# Design review: a minibinder against a Glycomyces monooxygenase

## The starting interface

The target was an antibiotic biosynthesis monooxygenase from Glycomyces, and the binder was an 83-residue helical protein. All structures and outcomes here were computed, not measured experimentally.

Target sequence: MRSHRPHHNARAAPVQSSIGSGYGGAMIVVHAYVYAQTEHREAYRAGLQAMREATLAGDAGCLEYSVWADSDDPDKFVFVERWTDLASLKAHIDAPHHVGASAALEALRARPADIHVFEAEPIDL

Starting binder: DDEEFIKNFDESDKAIVKFLLNFAKYTLAYLKEALKNPKVDLKKAKAFYAKVKKFDKLLKKKLKKGKSAKELLDLFKKFFGVR

Predicted starting complex, target first:
């Protein structure tokens, strides 16, 4: 039920170079923390793997959709996602499969997903 | 709704069976639409669609035979596990 929303001043500027397709250089990063009910951990993990396969098979613009298990909490997982642009992410989120897959996993989930979305560009170190 | 498939399971097993039924249902609907999208890798999408469709058929066959939630989950893991 608790959710993370990227509400900040970055969207306040229609005067950003977004007019000139400036958004095309930035990718979208998502970290979605998800939690299994302990007694359903194995089924939940398998469901996350299946959701990954479905996303990679069907969603255009997906650059990464990996699933990781927390090293300390065996019921905690995170999706690490990268998308070419916000439109691709929105299409994924609004797609019937994503809405339906989230609903299917709800029966095995311990608590609401905690989702963080960022606009980011890679930098060299 | 597939209430008649899940009625005979205890609460913990109902959660598993409900998940399996909804996964198949919604994933097939999604992939059917994805196959119409020219930006989607059609070879990959067709392969996964066939896989989910086969899983759905076997899942329902095993449900009608009264197989356990564990047996149904093992079927799912065979289809969609990393192994």
């Amino acid at each position: 039920m608790r959710s993370h929303r990227p509400h900040h001043n970055a969207r306040a500027a229609p005067v950003q170079s977004s007019i000139g397709s400036g958004y095309g250089g930035a990718m979208i990063v998502v970290h979605a923390y998800v939690y299994a009910q302990t007694e359903h951990r194995e089924a939940y993990r398998a469901g996350l793997q299946a959701m990954r396969e479905a996303t990679l098979a069907g969603d255009a613009g997906c650059l990464e959709y990996s699933v990781w298990a927390d090293s300390d909490d065996p019921d905690k997982f995170v999706f690490v996602e990268r998308w070419t642009d916000l439109a691709s992410l929105k299409a994924h989120i609004d797609a019937p499969h994503h809405v339906g897959a989230s609903a299917a996993l709800e029966a095995l989930r311990a608590r609401p997903a905690d989702i963080h979305v960022f606009e980011a560009e890679p930098i060299d170190l | 709704d597939d209430e008649e498939f899940i009625k005979n399971f205890d609460e913990s097993d109902k959660a598993i069976v409900k998940f399996l039924l909804n996964f198949a249902k919604y994933t097939l609907a999604y992939l059917k639409e994805a196959l119409k999208n020219p930006k989607v890798d059609l070879k990959k999408a067709k392969a996964f669609y066939a896989k989910v469709k086969k899983f759905d058929k076997l899942l329902k066959k095993k449900l009608k035979k009264g197989k356990s939630a564990k047996e149904l989950l093992d079927l799912f893991k065979k289809f969609f596990g990393v192994r």

The binder lay across an alanine-rich, mostly helical surface. On its helix 2, Phe19 touched target Gly47, Ala104, Leu105 and Leu108, while Tyr30 hydrogen-bonded to target Gly58 and Asp59. Helix 3 set Phe48 against target Glu53, Ala54 and Ala57, and helix 4 set Phe76 against target Ala46, Gly47 and Ala50. Binder Lys51 and Lys77 formed salt bridges with target Glu53 and Glu42, respectively.

Each variant carried replacements in the binder and was compared with its parent sequence, the best design up to that point.

## Across the three contact helices

With Phe19 to Leu in helix 2 and Lys44 to Arg in helix 3, predicted binding was much stronger. Leu19 kept target Ala104 and Leu105 but gave up Gly47 and Leu108, while Arg44 reached target Leu56 as well as Ala57. A smaller hydrophobic group and a longer basic one may have seated the helices better, although their contributions were not separated. Both were carried forward.

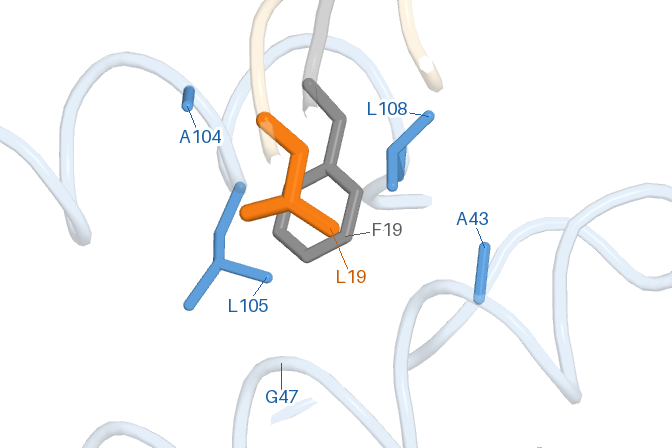
Phe19 to Leu near target Gly47, Ala104, Leu105 and Leu108, with the old side chain gray, the new one orange and target residues blue. Here and below, any dashes link polar atoms that lie close in one sampled model; only those that persist from model to model count as bonds in the text.

Leu73 to Lys with Phe80 to Leu, both in helix 4, ranked far worse. Lys73 largely lost leucine's contact with target Ala43, whereas Leu80 kept target Ala50 and added Ala46. Binder Tyr30 also lost its hydrogen bond to the backbone of target Asp59. A charged side chain may have been poor cover for the nonpolar patch at target Ala43.

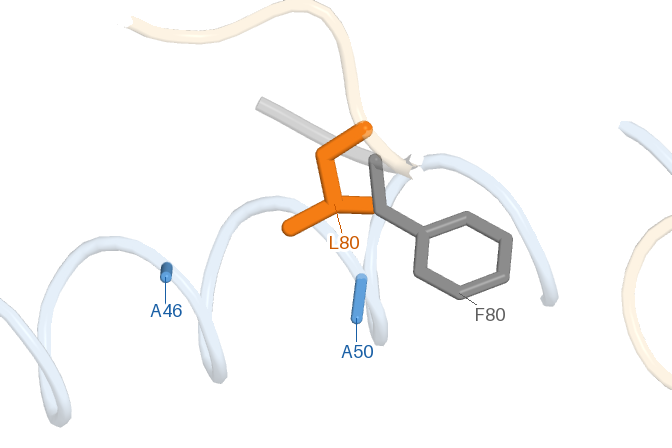
Phe80 to Leu beside target Ala46 and Ala50.

## Helices 2 and 3, facing target Ala57 and Pro96

Tyr26 to Asn in helix 2, combined with Arg44 to Lys, was predicted to be very damaging. The shorter Asn26 retained target Gly100 but no longer reached Pro96. Lys44 touched the same target residues as arginine, so the contacts did not reveal any cost of that reversal.

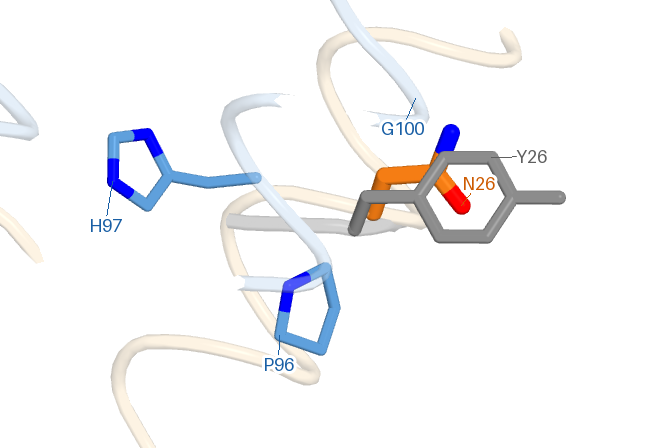
Tyr26 to Asn near target Pro96, His97 and Gly100.

Tyr26 to Gly with Phe48 to Met in helix 3 was predicted to be tolerated, and the parent sequence was kept. Glycine gave up target Pro96 and Gly100 and only grazed His97. Met48 preserved the packing against target Glu53, Ala54 and Ala57, suggesting that a flexible hydrophobic chain could stand in for the ring.

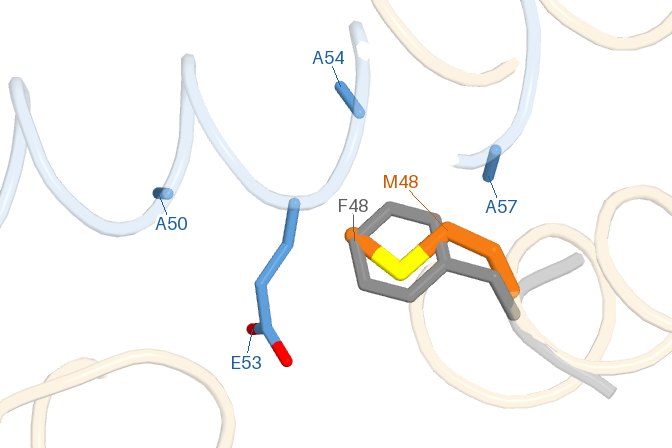
Phe48 to Met beside target Ala50, Glu53, Ala54 and Ala57.

Pairing Tyr26 to Phe with Arg44 to Lys made predicted binding much weaker. Phe26 lost target Pro96, Lys44 lost target Leu56, and binder Ile16 left target His40. Since removing the whole side chain at position 26 had been tolerated, the return to lysine shared with the Asn26 variant was the likelier cause, though it was never tested alone.

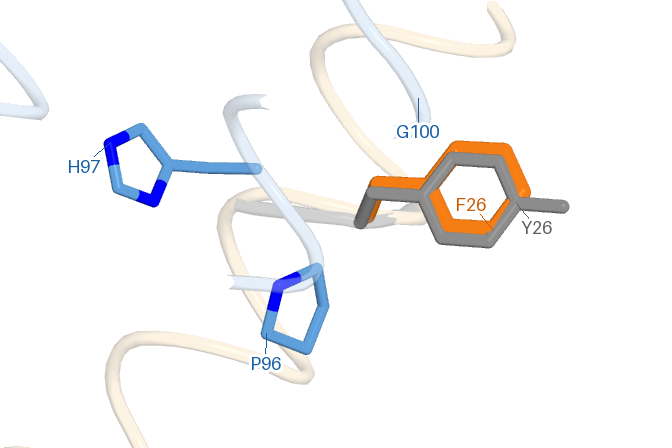
Tyr26 to Phe near target Pro96, His97 and Gly100.

## Around target Asp59 and His97

The variant with Phe23 to Leu and Tyr30 to Phe, both in helix 2, ranked worse. Position 23 shifted from target Ala50 to Ala101 and Ala104. Phe30 kept tyrosine's packing but, lacking the hydroxyl, lost the hydrogen bonds to target Gly58 and Asp59. Either change could have accounted for the decline.

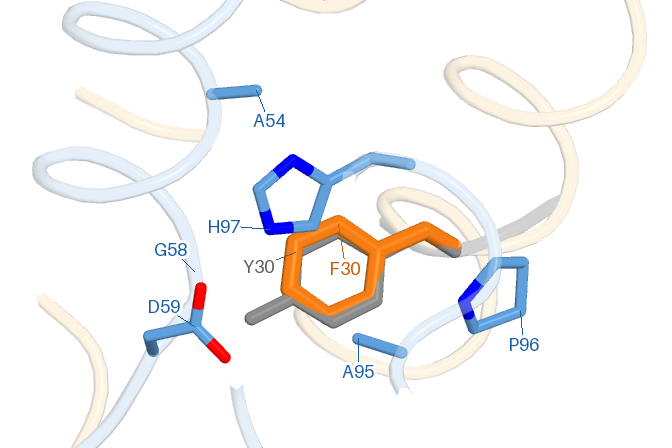
Tyr30 to Phe among target Gly58, Asp59, Ala95, Pro96 and His97.

Ala15 to Lys with Tyr30 to Asn, also in helix 2, ranked better. The long Lys15 chain rested against target Ala107 and Leu108, which alanine had scarcely reached. Asn30 packed less widely than tyrosine but hydrogen-bonded to target Asp59 and His97, plausibly because an amide can both donate and accept. The pair entered the parent sequence together.

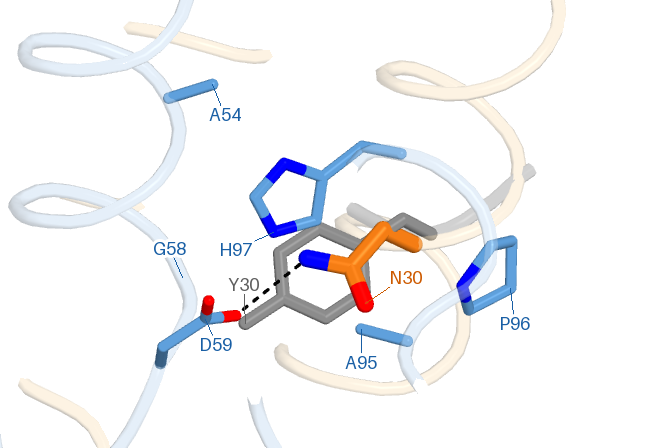
Tyr30 to Asn among target Gly58, Asp59, Pro96 and His97.

Ala29 to Ile in helix 2 and Val82 to Asn in the terminal loop were predicted to be harmless but were not retained. Ile29 turned a glancing contact with target Pro96 into packing. Position 82 stayed peripheral: valine had brushed target Arg45 and Gln49, and asparagine brushed only Gln49.

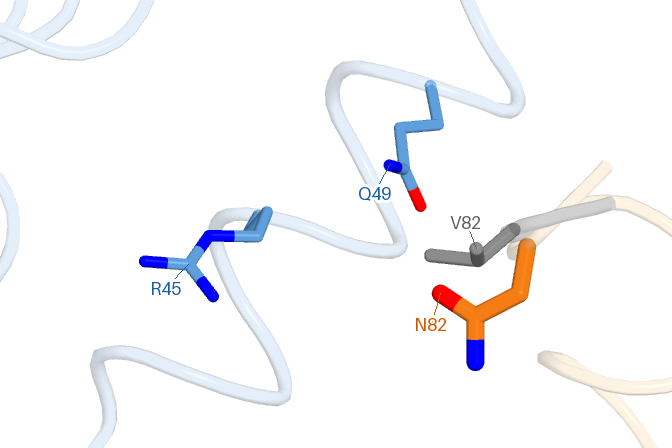
Val82 to Asn near target Arg45 and Gln49.

Asn30 to Gly, together with Ala45 to Met in helix 3, left the design far less likely to bind, by the model. Glycine removed the hydrogen bonds to target Asp59 and His97, while Met45 gained packing on target Ala57. Farther away, binder Ser12, Lys15 and Ile16 lost contacts with target His40, Leu108 and Ala43, respectively. Helix 2 may have shifted, through loss of its polar anchor or the added bulk nearby.

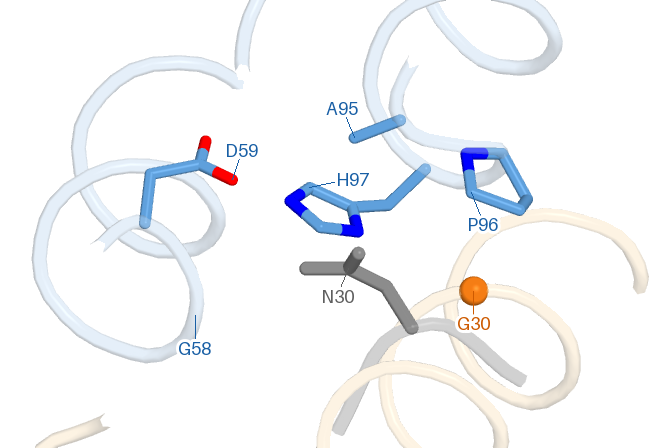
Asn30 to Gly near target Asp59, Pro96 and His97.

## The patches at target Pro96 and Ala54

Tyr26 to Gly with Phe48 to Met, now on the parent sequence containing Asn30, ranked about the same. Tyrosine's packing on target Pro96, His97 and Gly100 gave way to a hydrogen bond between the backbones of Gly26 and target His97, and binder Ala29 settled against target Pro96. These gains may have offset the missing ring. Met48 kept phenylalanine's partners.

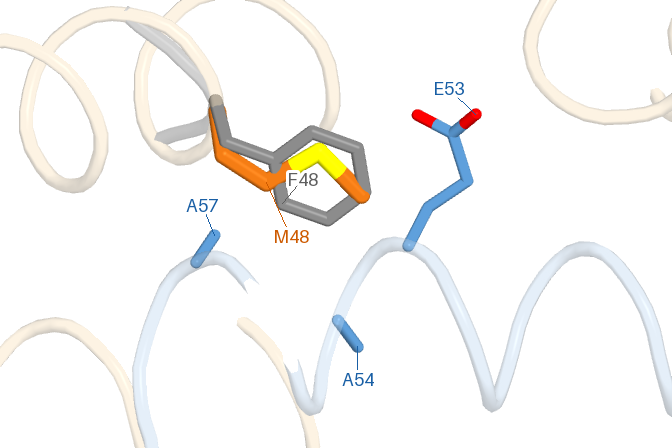
Phe48 to Met against target Glu53, Ala54 and Ala57.

Predicted binding was essentially unchanged by Ala29 to Ile with Phe48 to Met. Methionine again covered target Glu53, Ala54 and Ala57, and isoleucine's closer contact with target Pro96 again brought no evident benefit.

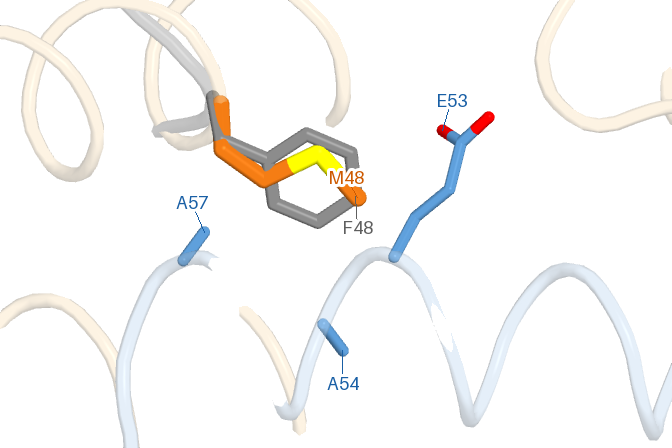
Phe48 to Met alongside target Glu53, Ala54 and Ala57.

Asp10 to Ser, in a binder loop, and Tyr26 to Gly were predicted to be tolerated. Neither residue at position 10 made a lasting contact with the target. Gly26 once more exchanged ring packing for the backbone hydrogen bond to target His97.

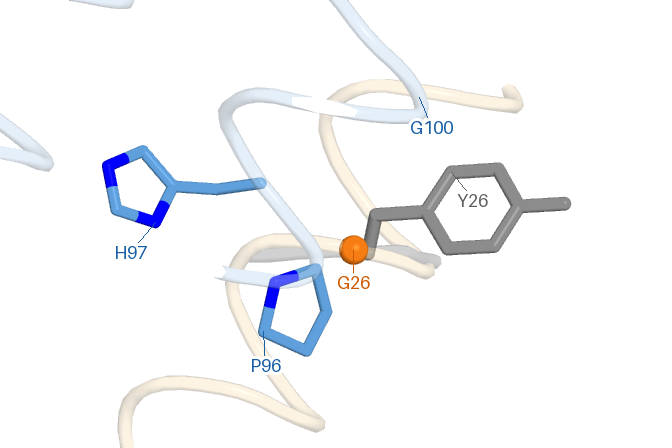
Tyr26 to Gly near target Pro96, His97 and Gly100.

Combining Lys18 to Arg in helix 2 with Tyr26 to Gly made no appreciable difference to the ranking. Both basic side chains only skimmed target Ala104, while Gly26 bonded to target His97 and binder Ala29 met target Pro96. None of these neutral variants displaced the parent sequence.

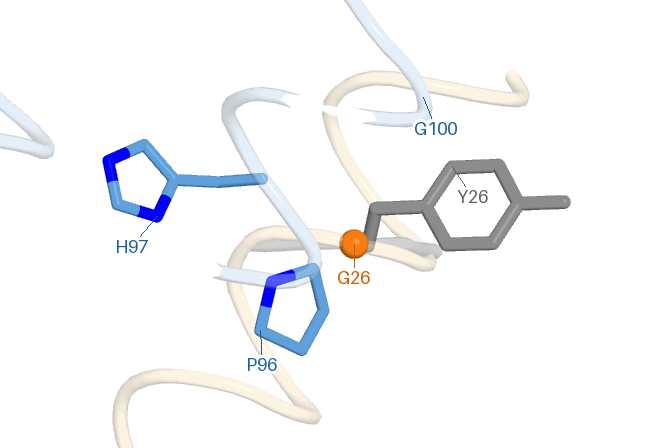
Tyr26 to Gly beside target Pro96, His97 and Gly100.

## Helix 4, facing target Glu42 to Ala50

Tyr26 to Gly with Lys77 to Glu was predicted to be very harmful. Glu77 hydrogen-bonded to the backbone of target Ala43, but the salt bridge to target Glu42 was gone. Gly26 made only faint contacts, and binder Ser12 and Lys15 lost their target partners. Because glycine had repeatedly been tolerated, placing one acid beside another was the probable cause.

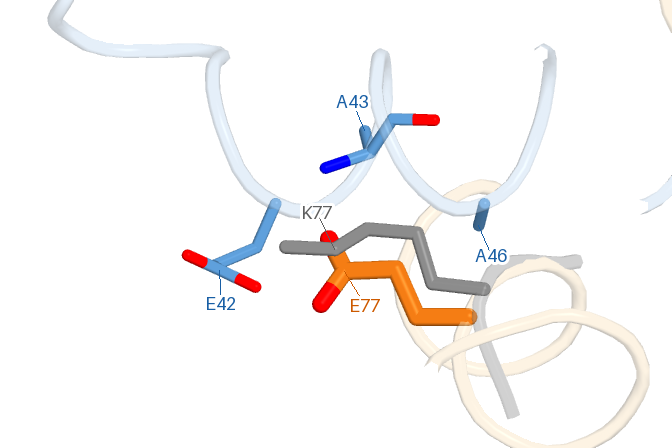
Lys77 to Glu near target Glu42, Ala43 and Ala46, with the old binder overlaid on the new pose.

Ala34 to Glu in helix 2 and Asp74 to Pro in helix 4 gave weaker predicted binding. Glu34 lost most of alanine's contact with target Gly58. Pro74 removed a negative charge near target Glu42, but proline can distort a helix, which may have outweighed that relief. The hydrogen bonds from binder Ser12 to target His40 and from binder Asn30 to target Asp59 also disappeared.

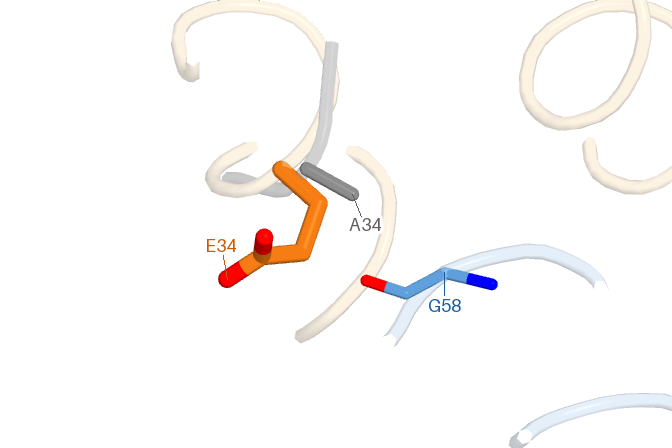
Ala34 to Glu beside target Gly58.

Phe79 to Leu with Phe80 to Asn ranked about level with the parent sequence and was not kept. Position 79 lost only a marginal contact with target Glu53. Asn80 retained target Ala50, added Gln49 and hydrogen-bonded to the Ala46 backbone, perhaps compensating for the lost ring. Binder Asn30 lost its bond to target His97 without a net penalty.

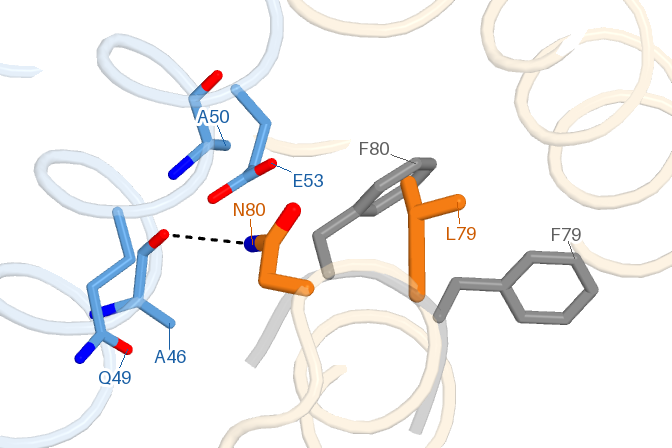
Phe80 to Asn and Phe79 to Leu near target Ala46, Gln49, Ala50 and Glu53.

With Tyr26 to Gln and Lys77 to Tyr, the design ranked far worse. Gln26 kept only target Pro96. Tyr77 lay against target Glu42 and Ala46 but could not form the salt bridge, and binder Ser12, Ile16 and Leu73 lost contacts around target His40 to Ala43. As with Glu77, added contact apparently did not replace the positive charge, although Gln26 may have contributed.

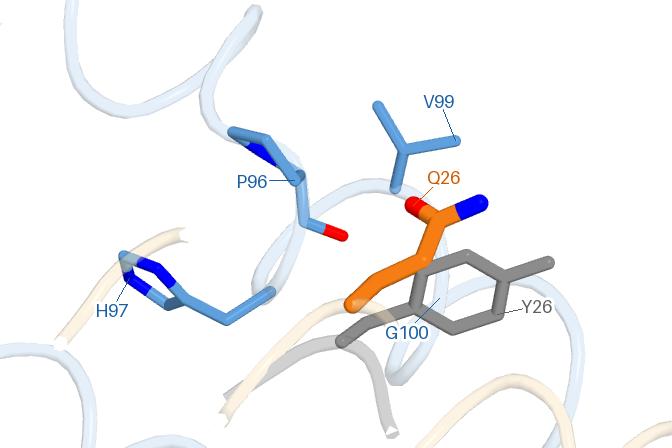
Tyr26 to Gln near target Pro96, His97, Val99 and Gly100.

## The whole interface

The best design combined Ala15 to Lys, Phe19 to Leu, Tyr30 to Asn and Lys44 to Arg. It ranked far better than the start, and its interface was predicted with confidence.

Final binder: DDEEFIKNFDESDKKIVKLLLNFAKYTLANLKEALKNPKVDLKRAKAFYAKVKKFDKLLKKKLKKGKSAKELLDLFKKFFGVR

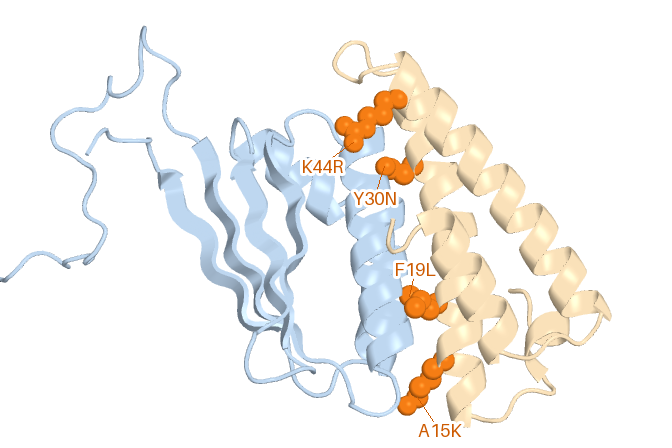
The final complex, with the target pale blue, the binder pale orange and side chains that differ from the start as orange spheres.

The predictions favored nonpolar coverage of this target's small side chains, held by specific polar contacts. On the binder, that meant Leu19 and the long Lys15 chain along target Ala104 to Leu108, and Arg44 over target Leu56 and Ala57. Binder Phe23, Phe48 and Phe76 covered the central alanines, with methionine acceptable at 48. The favored polar partners were an amide at binder position 30 for target Asp59 and a positive charge at 77 for target Glu42. These preferences were inferred from paired replacements, and binder Phe76 and Lys51 were never varied.

Binder position 26 accepted glycine and 80 accepted asparagine, while extra bulk at 29 gained nothing. The predictions disfavored variants that removed hydrogen bonding at 30, returned 44 to lysine, lost the positive charge at 77, put charges at the nonpolar positions 34 or 73, or placed proline at 74.